The binder covered a stretch of strands and loops on an RNA 2',3'-cyclic phosphodiesterase from unclassified Candidatus Hydrogenedentes. This surface mixed aromatic and aliphatic side chains with histidines, arginines and lysines.

Target sequence, possibly one domain of the protein: MMRLFAAIPLPEASHAALHSLVHTLKPESGGVTWVKPDNMHLTLRFYGEVSEEQLPALSRYLEKHLAPYNAPELLVRGVGAFPSFKKPSVVWAGIETISGDIRGIQGTTEQAAREIGLAPKTHAFHPHVTIARLRKMATASVFASLLQPYQEPGGIPEFGPEFCAGKILLFRSLLTPRGPVYTIVREITLT

Starting minibinder, 65 residues: MKIKGYTEIAKLESSDGLELYAFKHKKTGEYAVVFKDFITKDYSELVSVPKEELDKLYDFFGYKR

A model of the two together, with the target as the first chain:
């Protein structure tokens, strides 16, 4: 069994900008799990546990049905927090679609799960990149103060340039004592 | 999920492996949430939320009541 997910990689400039954001938010943080910059992606679908026997069918479906899509243009923009900026448990960067059919692409990755017999998910798709998870409320109040500049229209930063999302990656996730490690299992190139 | 004094009223999963558990307090009717990361398997602490913030979370996760 392999833990797999489909994702769009971010350009190096966006990784650098998000790394700077993490540095700004990480002065003295206990109870925070930070996503490593190289692990920051736009996740389209987390498949969970996939058998080695299921992988070829999943890969063939993705390759065949993603190929007709033109590469969308995306922008990493804005900061969000769940459940709110005042009590953040999860902090994320937004992804704005400049052009292209990102929802159709995500829908295809969703349909690929059904084709290999995984349970359907009917959740709304809001493109984003998770950057931190907060485990303790004491840390959350400090974080809320740090997040205040990013709240509301006047604080909507951009993290890197607009980019052409020319690749969809199928990642394997391995959980280690130092956090998840992702390896590329398949790469699908869009036109 | 079981939390003392609370009733679980929803469990939602995002496409990226984040789980939201929503609760209502049995006596006060206050709403609260816990997030579970499917990748790391970690839980957040229980966080009280006003109904308006819970409704925004439901919209984000595509929950239909």
């Amino acid at each position: 069994m392999m833990r797999l997910f489909a994702a769009i990689p971010l350009p190096e400039a966006s990784h650098a900008a998000l790394h700077s954001l993490v540095h700004t938010l990480k002065p003295e943080s206990g109870g925070v799990t930070w996503v490593k910059p190289d692990n920051m992606h736009l996740t389209l679908r987390f498949y969970g546990e996939v058998s080695e026997e299921q992988l070829p069918a999943l890969s063939r479906y993705l390759e065949k049905h993603l190929a007709p899509y033109n590469a969308p243009e995306l922008l990493v923009r804005g900061v969000g927090a769940f459940p709110s900026f005042k009590k953040p448990s999860v902090v994320w960067a937004g992804i704005e679609t400049i052009s292209g059919d990102i929802r159709g692409i995500q829908g295809t990755t969703e349909q690929a799960a059904r084709e290999i017999g995984l349970a359907p998910k009917t959740h709304a798709f809001h493109p984003h990149v998770t950057i931190a998870r907060l485990r303790k409320m004491a840390t959350a109040s400090v974080f809320a103060s740090l997040l205040q500049p990013y709240q509301e229209p006047g604080g909507i930063p951009e993290f890197g340039p607009e980019f052409c999302a020319g690749k969809i990656l199928l990642f394997r996730s391995l959980l280690t004592p130092r956090g998840p490690v992702y390896t590329i299992v398949r790469e699908i190139t869009l036109t | 999920m079981k939390i003392k004094g609370y009733t679980e009223i929803a469990k939602l999963e995002s496409s990226d492996g984040l789980e939201l558990y929503a609760f209502k307090h049995k006596k006060t009717g206050e709403y609260a949430v816990v997030f579970k990361d499917f990748i790391t398997k970690d839980y957040s602490e229980l966080v009280s939320v006003p109904k308006e913030e819970l409704d925004k979370l439901y919209d984000f996760f595509g929950y239909k009541r």

All structures were computed, as was every judgment that a mutation strengthened, weakened or maintained binding. Each variant was compared with its parent, the best design up to that point.

## Variant 1: T40D

Binder loop residue T40 only grazed the target's L175 and P180. Aspartate there was predicted to be neutral. It formed a salt bridge with target R133, hydrogen-bonded to Y182 and lay against P180, but the cost of desolvating a carboxylate may have offset these gains. T40 was kept.

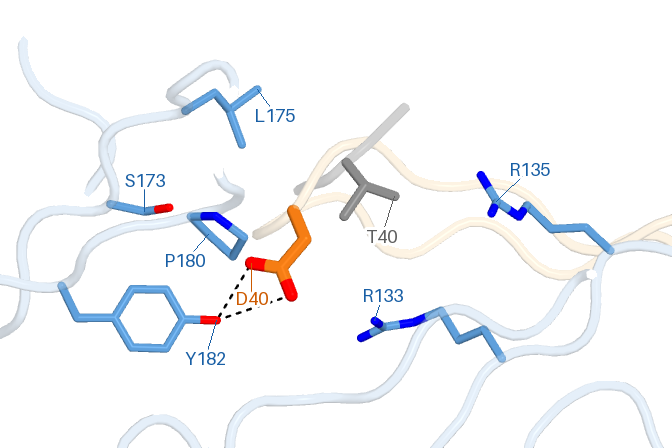
T40D near target R133, P180 and Y182, with the old side chain gray, the new one orange and target residues blue. In every panel, a dashed line is a polar contact in that particular model; the discussion ignores those that don't recur across predictions.

## Variant 2: I39D

In the same binder loop, I39 rested against target F46 and P180. Its replacement by aspartate was predicted to be beneficial, and this variant became the parent. D39 still touched F46 while adding a salt bridge to target R3 and a hydrogen bond to S173. A carboxylate probably suited these polar neighbors better than a hydrocarbon did.

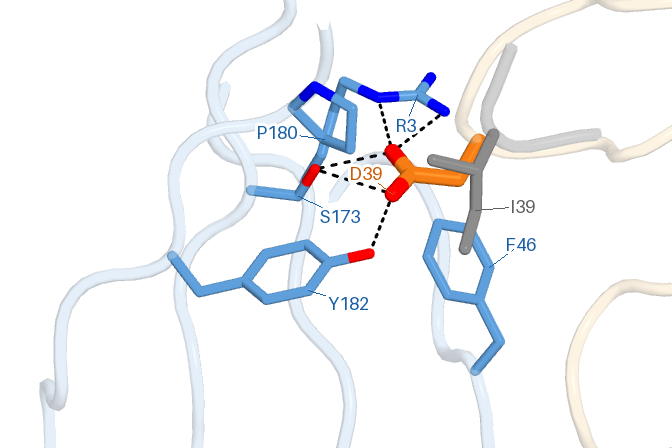
I39D among target R3, F46, S173 and P180.

## Variant 3: E45F

The binder's loop residue E45 touched target K136 and hydrogen-bonded to the backbone of M137. Phenylalanine was predicted to be neutral and was not adopted. The ring spread over target S89, L134 through M137, and A140, and the residue made a backbone hydrogen bond with L134. However, the bond to M137 disappeared and binder F35 and V47 each gave up some packing, so gains and losses may have canceled.

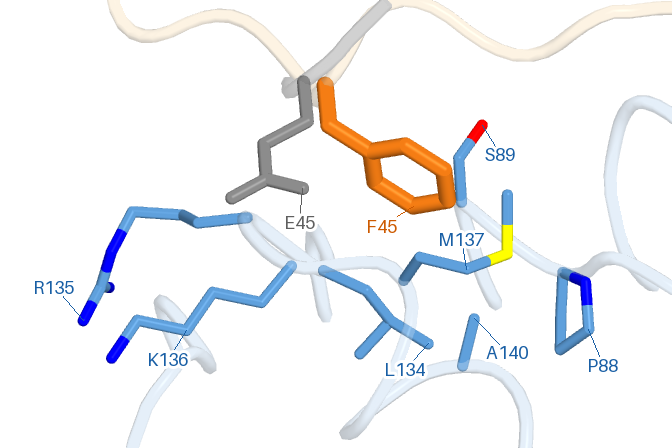
E45F beside target S89, L134, K136 and M137.

## Variant 4: S15Q

Binder S15, in a loop, lay against target R45 and hydrogen-bonded to the backbones of L44 and F46. The prediction for glutamine was neutral, so serine stayed. Q15 preserved the backbone pairing with F46, touched target L44 and F125, and hydrogen-bonded to H128, apparently trading one adequate arrangement for another.

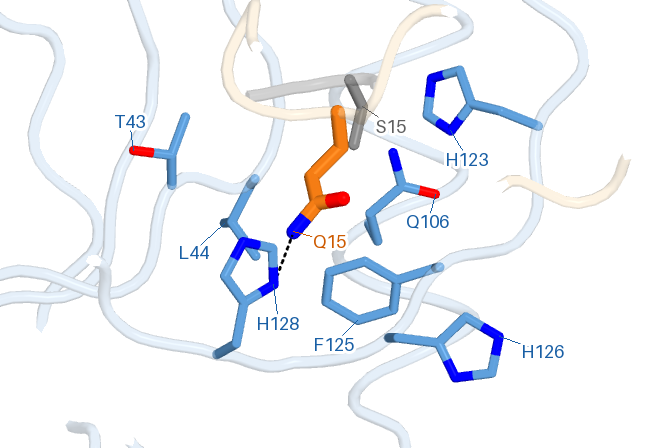
S15Q near target L44, F125 and H128.

## Variant 5: F60I

From the binder's helix, F60 contacted target F82, W92 and H126, with a backbone hydrogen bond to H126. Isoleucine here was predicted to be neutral, leaving the parent unchanged. It lost W92 and the hydrogen bond but retained F82 and H126, suggesting that a smaller hydrophobic group sufficed.

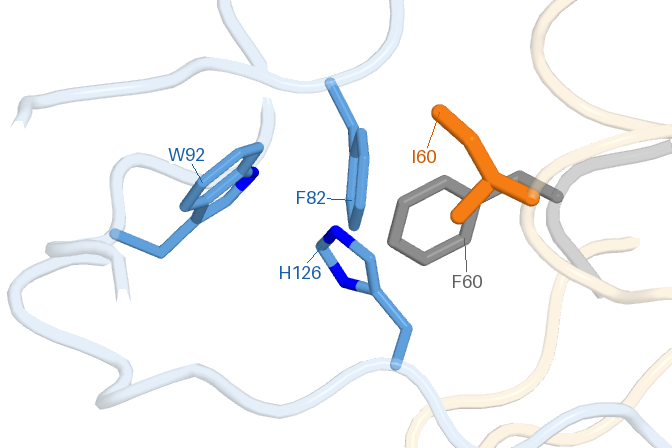
F60I facing target F82, W92 and H126.

## Variant 6: D42W

D42, on the binder's fourth strand, formed a salt bridge with target R135 in the starting model but had no consistent contact in the parent. Tryptophan was predicted to be strongly beneficial and was carried forward. Its indole lay across target S89, V90, R133 and L134, probably burying surface that the short aspartate had left uncovered. Binder K41 also gained contact with target L175.

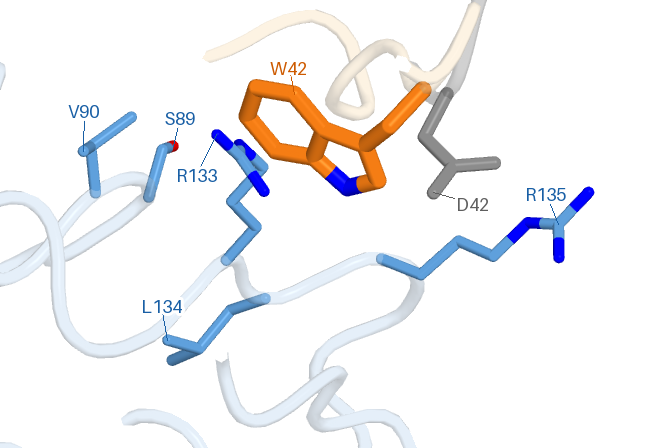
D42W against target S89, V90, R133 and L134.

## Variant 7: F38W

The ring of binder loop residue F38 leaned on target F46. Enlarging it to tryptophan was predicted to be neutral, and the mutation was set aside. W38 made a backbone hydrogen bond to target R3 but still packed only against F46, so the extra bulk seemed to find little use.

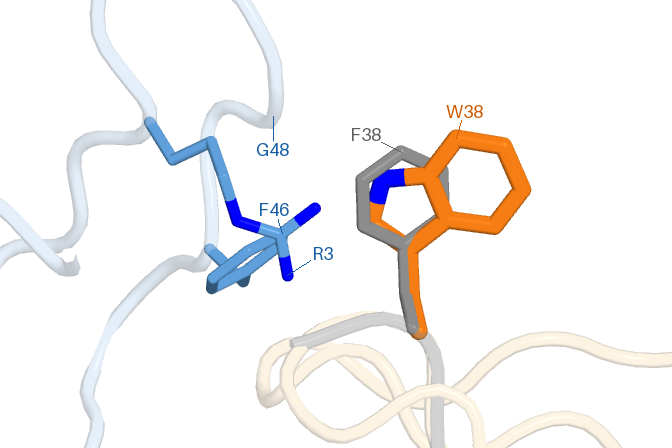
F38W next to target R3 and F46.

## Variant 8: K41I

K41, on the binder's fourth strand, touched target L175. The change to isoleucine was predicted to be deleterious, and lysine was retained. I41 touched the same leucine, so the contacts did not explain the result.

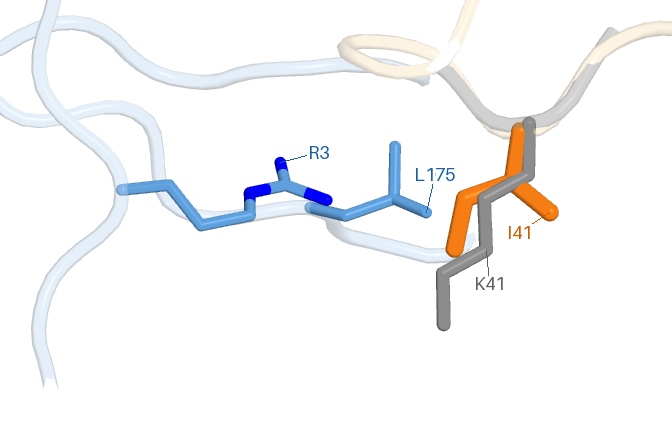
K41I near target R3 and L175.

## Variant 9: S15D, D39F and D59S

Binder S15 hydrogen-bonded to the backbones of target L44 and F46. Binder D39 paired with target R3, touched F46 and hydrogen-bonded to S173 and Y182, while the helix residue D59 only brushed target H126. Together, the mutations were predicted to be strongly deleterious, and none was kept.

D15 exchanged the L44 bond for bonds to target Q106 and H123, and S59 remained peripheral. F39 contacted target R3, F5, F46 and S173 but lost the salt bridge and hydrogen bonds. That loss was a plausible cause, given the earlier advantage of aspartate over isoleucine, though the mutations were not separated.

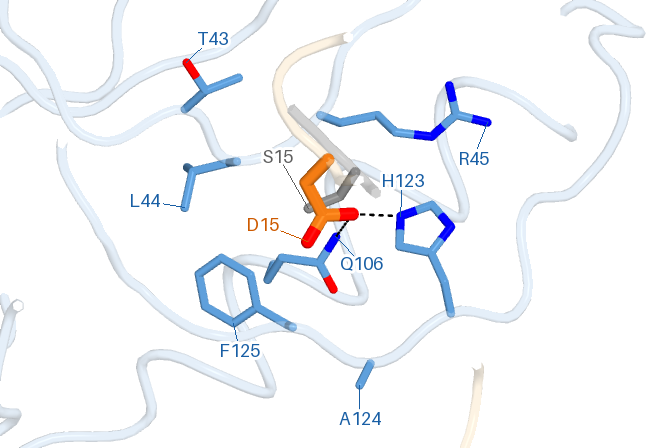
S15D near target L44, Q106 and H123.

## Variant 10: G17F, W42D and E45W

Binder loop residue G17 hardly reached target F46, binder W42 covered target S89, V90, R133 and L134, and binder E45 touched target K136. This combination was predicted to be highly deleterious and was discarded.

F17 met target F5 and F46, and W45 made broad contact, including target K87 and L134 through M137. D42, however, merely skimmed target T33. Undoing the earlier tryptophan gain probably contributed, although the other mutations could also have done harm.

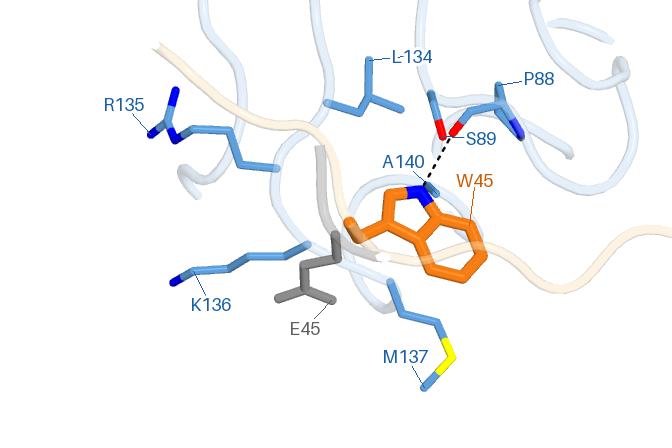
E45W beside target S89, L134, K136 and M137.

## Variant 11: L18P

On the binder's second strand, L18 contacted target F82. Proline was predicted to be deleterious, so leucine remained. P18 still touched F82, but binder S15 lost its hydrogen bond to target L44, and binder D16 its bond to target H128. With its constrained backbone and missing amide hydrogen, proline may have distorted the strand and preceding loop.

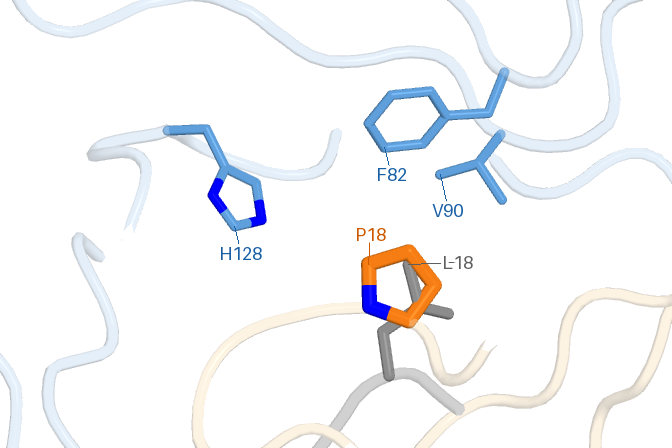
L18P near target F82, V90 and H128.

## Variant 12: D16F, F38V and E45Q

All three positions lay in binder loops. D16 touched target T43 and hydrogen-bonded to H128, F38 rested on target F46, and E45 touched target K136. The set was predicted to be beneficial and became the new parent.

F16 lay against T43 and H128, and the smaller V38 kept the F46 contact. Q45 touched target R135 and K136 and hydrogen-bonded to the backbones of R135 and M137. Aromatic packing or the added backbone bonds could have helped, but no mutation could be credited individually.

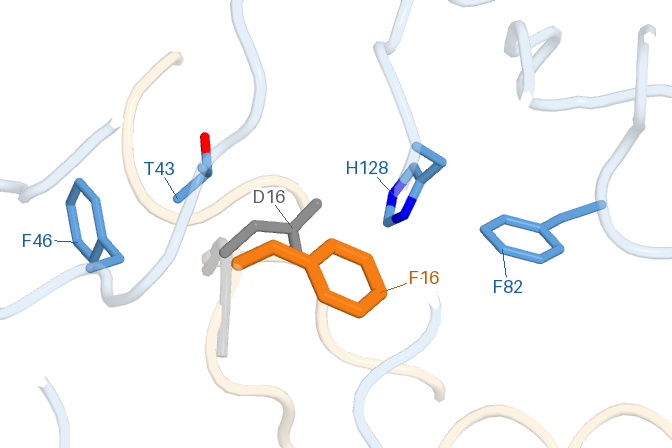
D16F among target T43, F46, F82 and H128.

## Variant 13: V33I

V33, on the binder's third strand, sat against target P83. Lengthening it to isoleucine was predicted to be neutral, and valine stayed. I33 touched the same proline while binder V47 lost contact with it, perhaps just redistributing the packing.

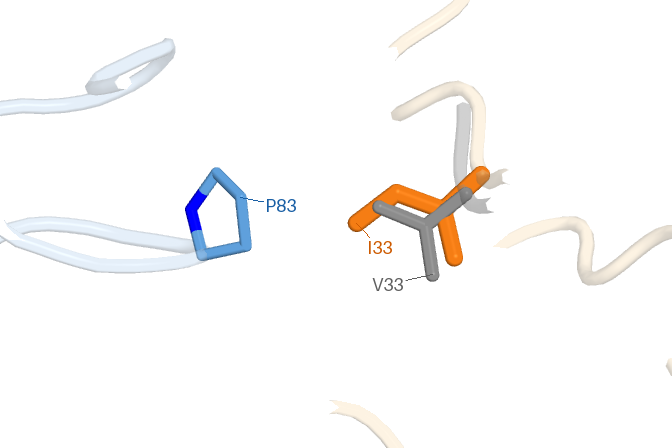
V33I against target P83.

## Variant 14: S14D

The binder's loop residue S14 had only marginal contact with target K121. Aspartate proved deleterious in the prediction and was not taken forward. D14 likewise scarcely reached the lysine and formed no salt bridge. Binder E53 lost contact with target S84, and binder F60 with target H128, but other contacts appeared, leaving the cause unclear.

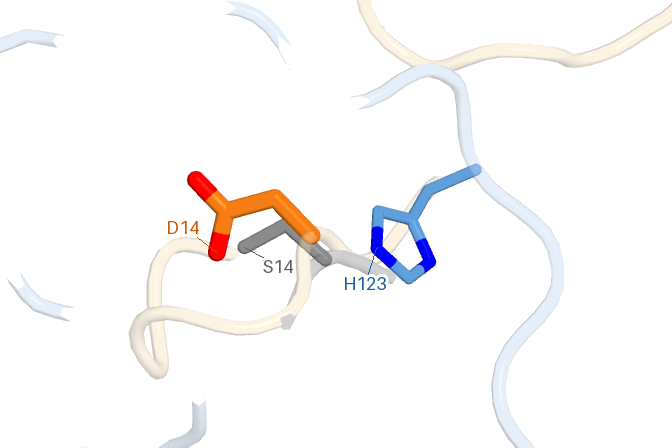
S14D near target H123.

## Variant 15: V47D

Binder V47, in a loop, nestled against target P83 and K87. A deleterious effect was predicted for aspartate, so valine was kept. D47 hydrogen-bonded to target S89 but lost both packing contacts and made no salt bridge with K87. This site probably favored a nonpolar group against the proline ring and the lysine's aliphatic stem.

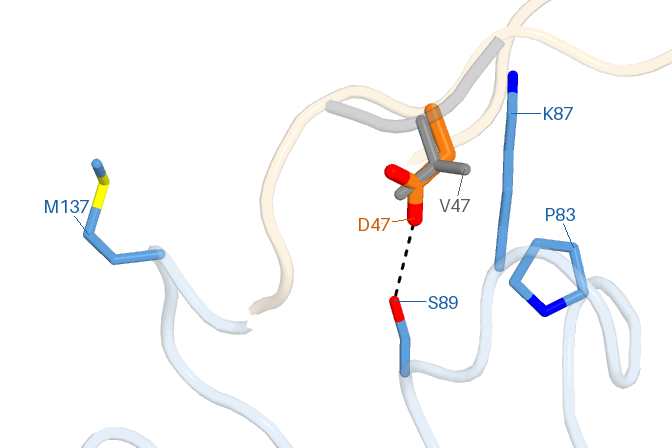
V47D near target P83, K87 and S89.

## The resulting design

Variant 12 was the best overall, carrying D16F, F38V, I39D, D42W and E45Q. It was predicted to bind far better than the starting design, and its interface was modelled with confidence.

Final sequence: MKIKGYTEIAKLESSFGLELYAFKHKKTGEYAVVFKDVDTKWYSQLVSVPKEELDKLYDFFGYKR

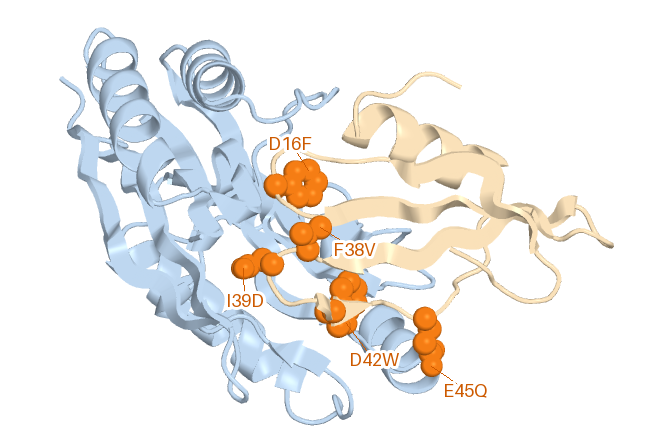
The whole final complex, with the target pale blue, the binder pale orange and the side chains that differ from the start as orange spheres.

## What the target wants

The predictions favored tryptophan at binder position 42, covering target S89, V90 and R133, and aspartate at 39, engaging target R3, S173 and Y182. These were the individually supported gains. Binder F16, V38 and Q45 were favored only as a group.

Around them, binder L18, V33, F35, V47, V49, L57 and F60 supplied a hydrophobic face for the patch around target F82 and P83. Binder E13 and D37 paired with target K121 and R133, and binder S15 made a backbone hydrogen bond with target F46. Binder positions 33 and 60 tolerated isoleucine, while larger side chains at 15, 38 and 45 brought no predicted gain on their own.

The predictions argued against proline at binder position 18, isoleucine at 41, and aspartate at 14 or 47. Despite the target's many basic residues, they favored acidic side chains selectively, most clearly at position 39, where a carboxylate met both an arginine and hydrogen-bond donors.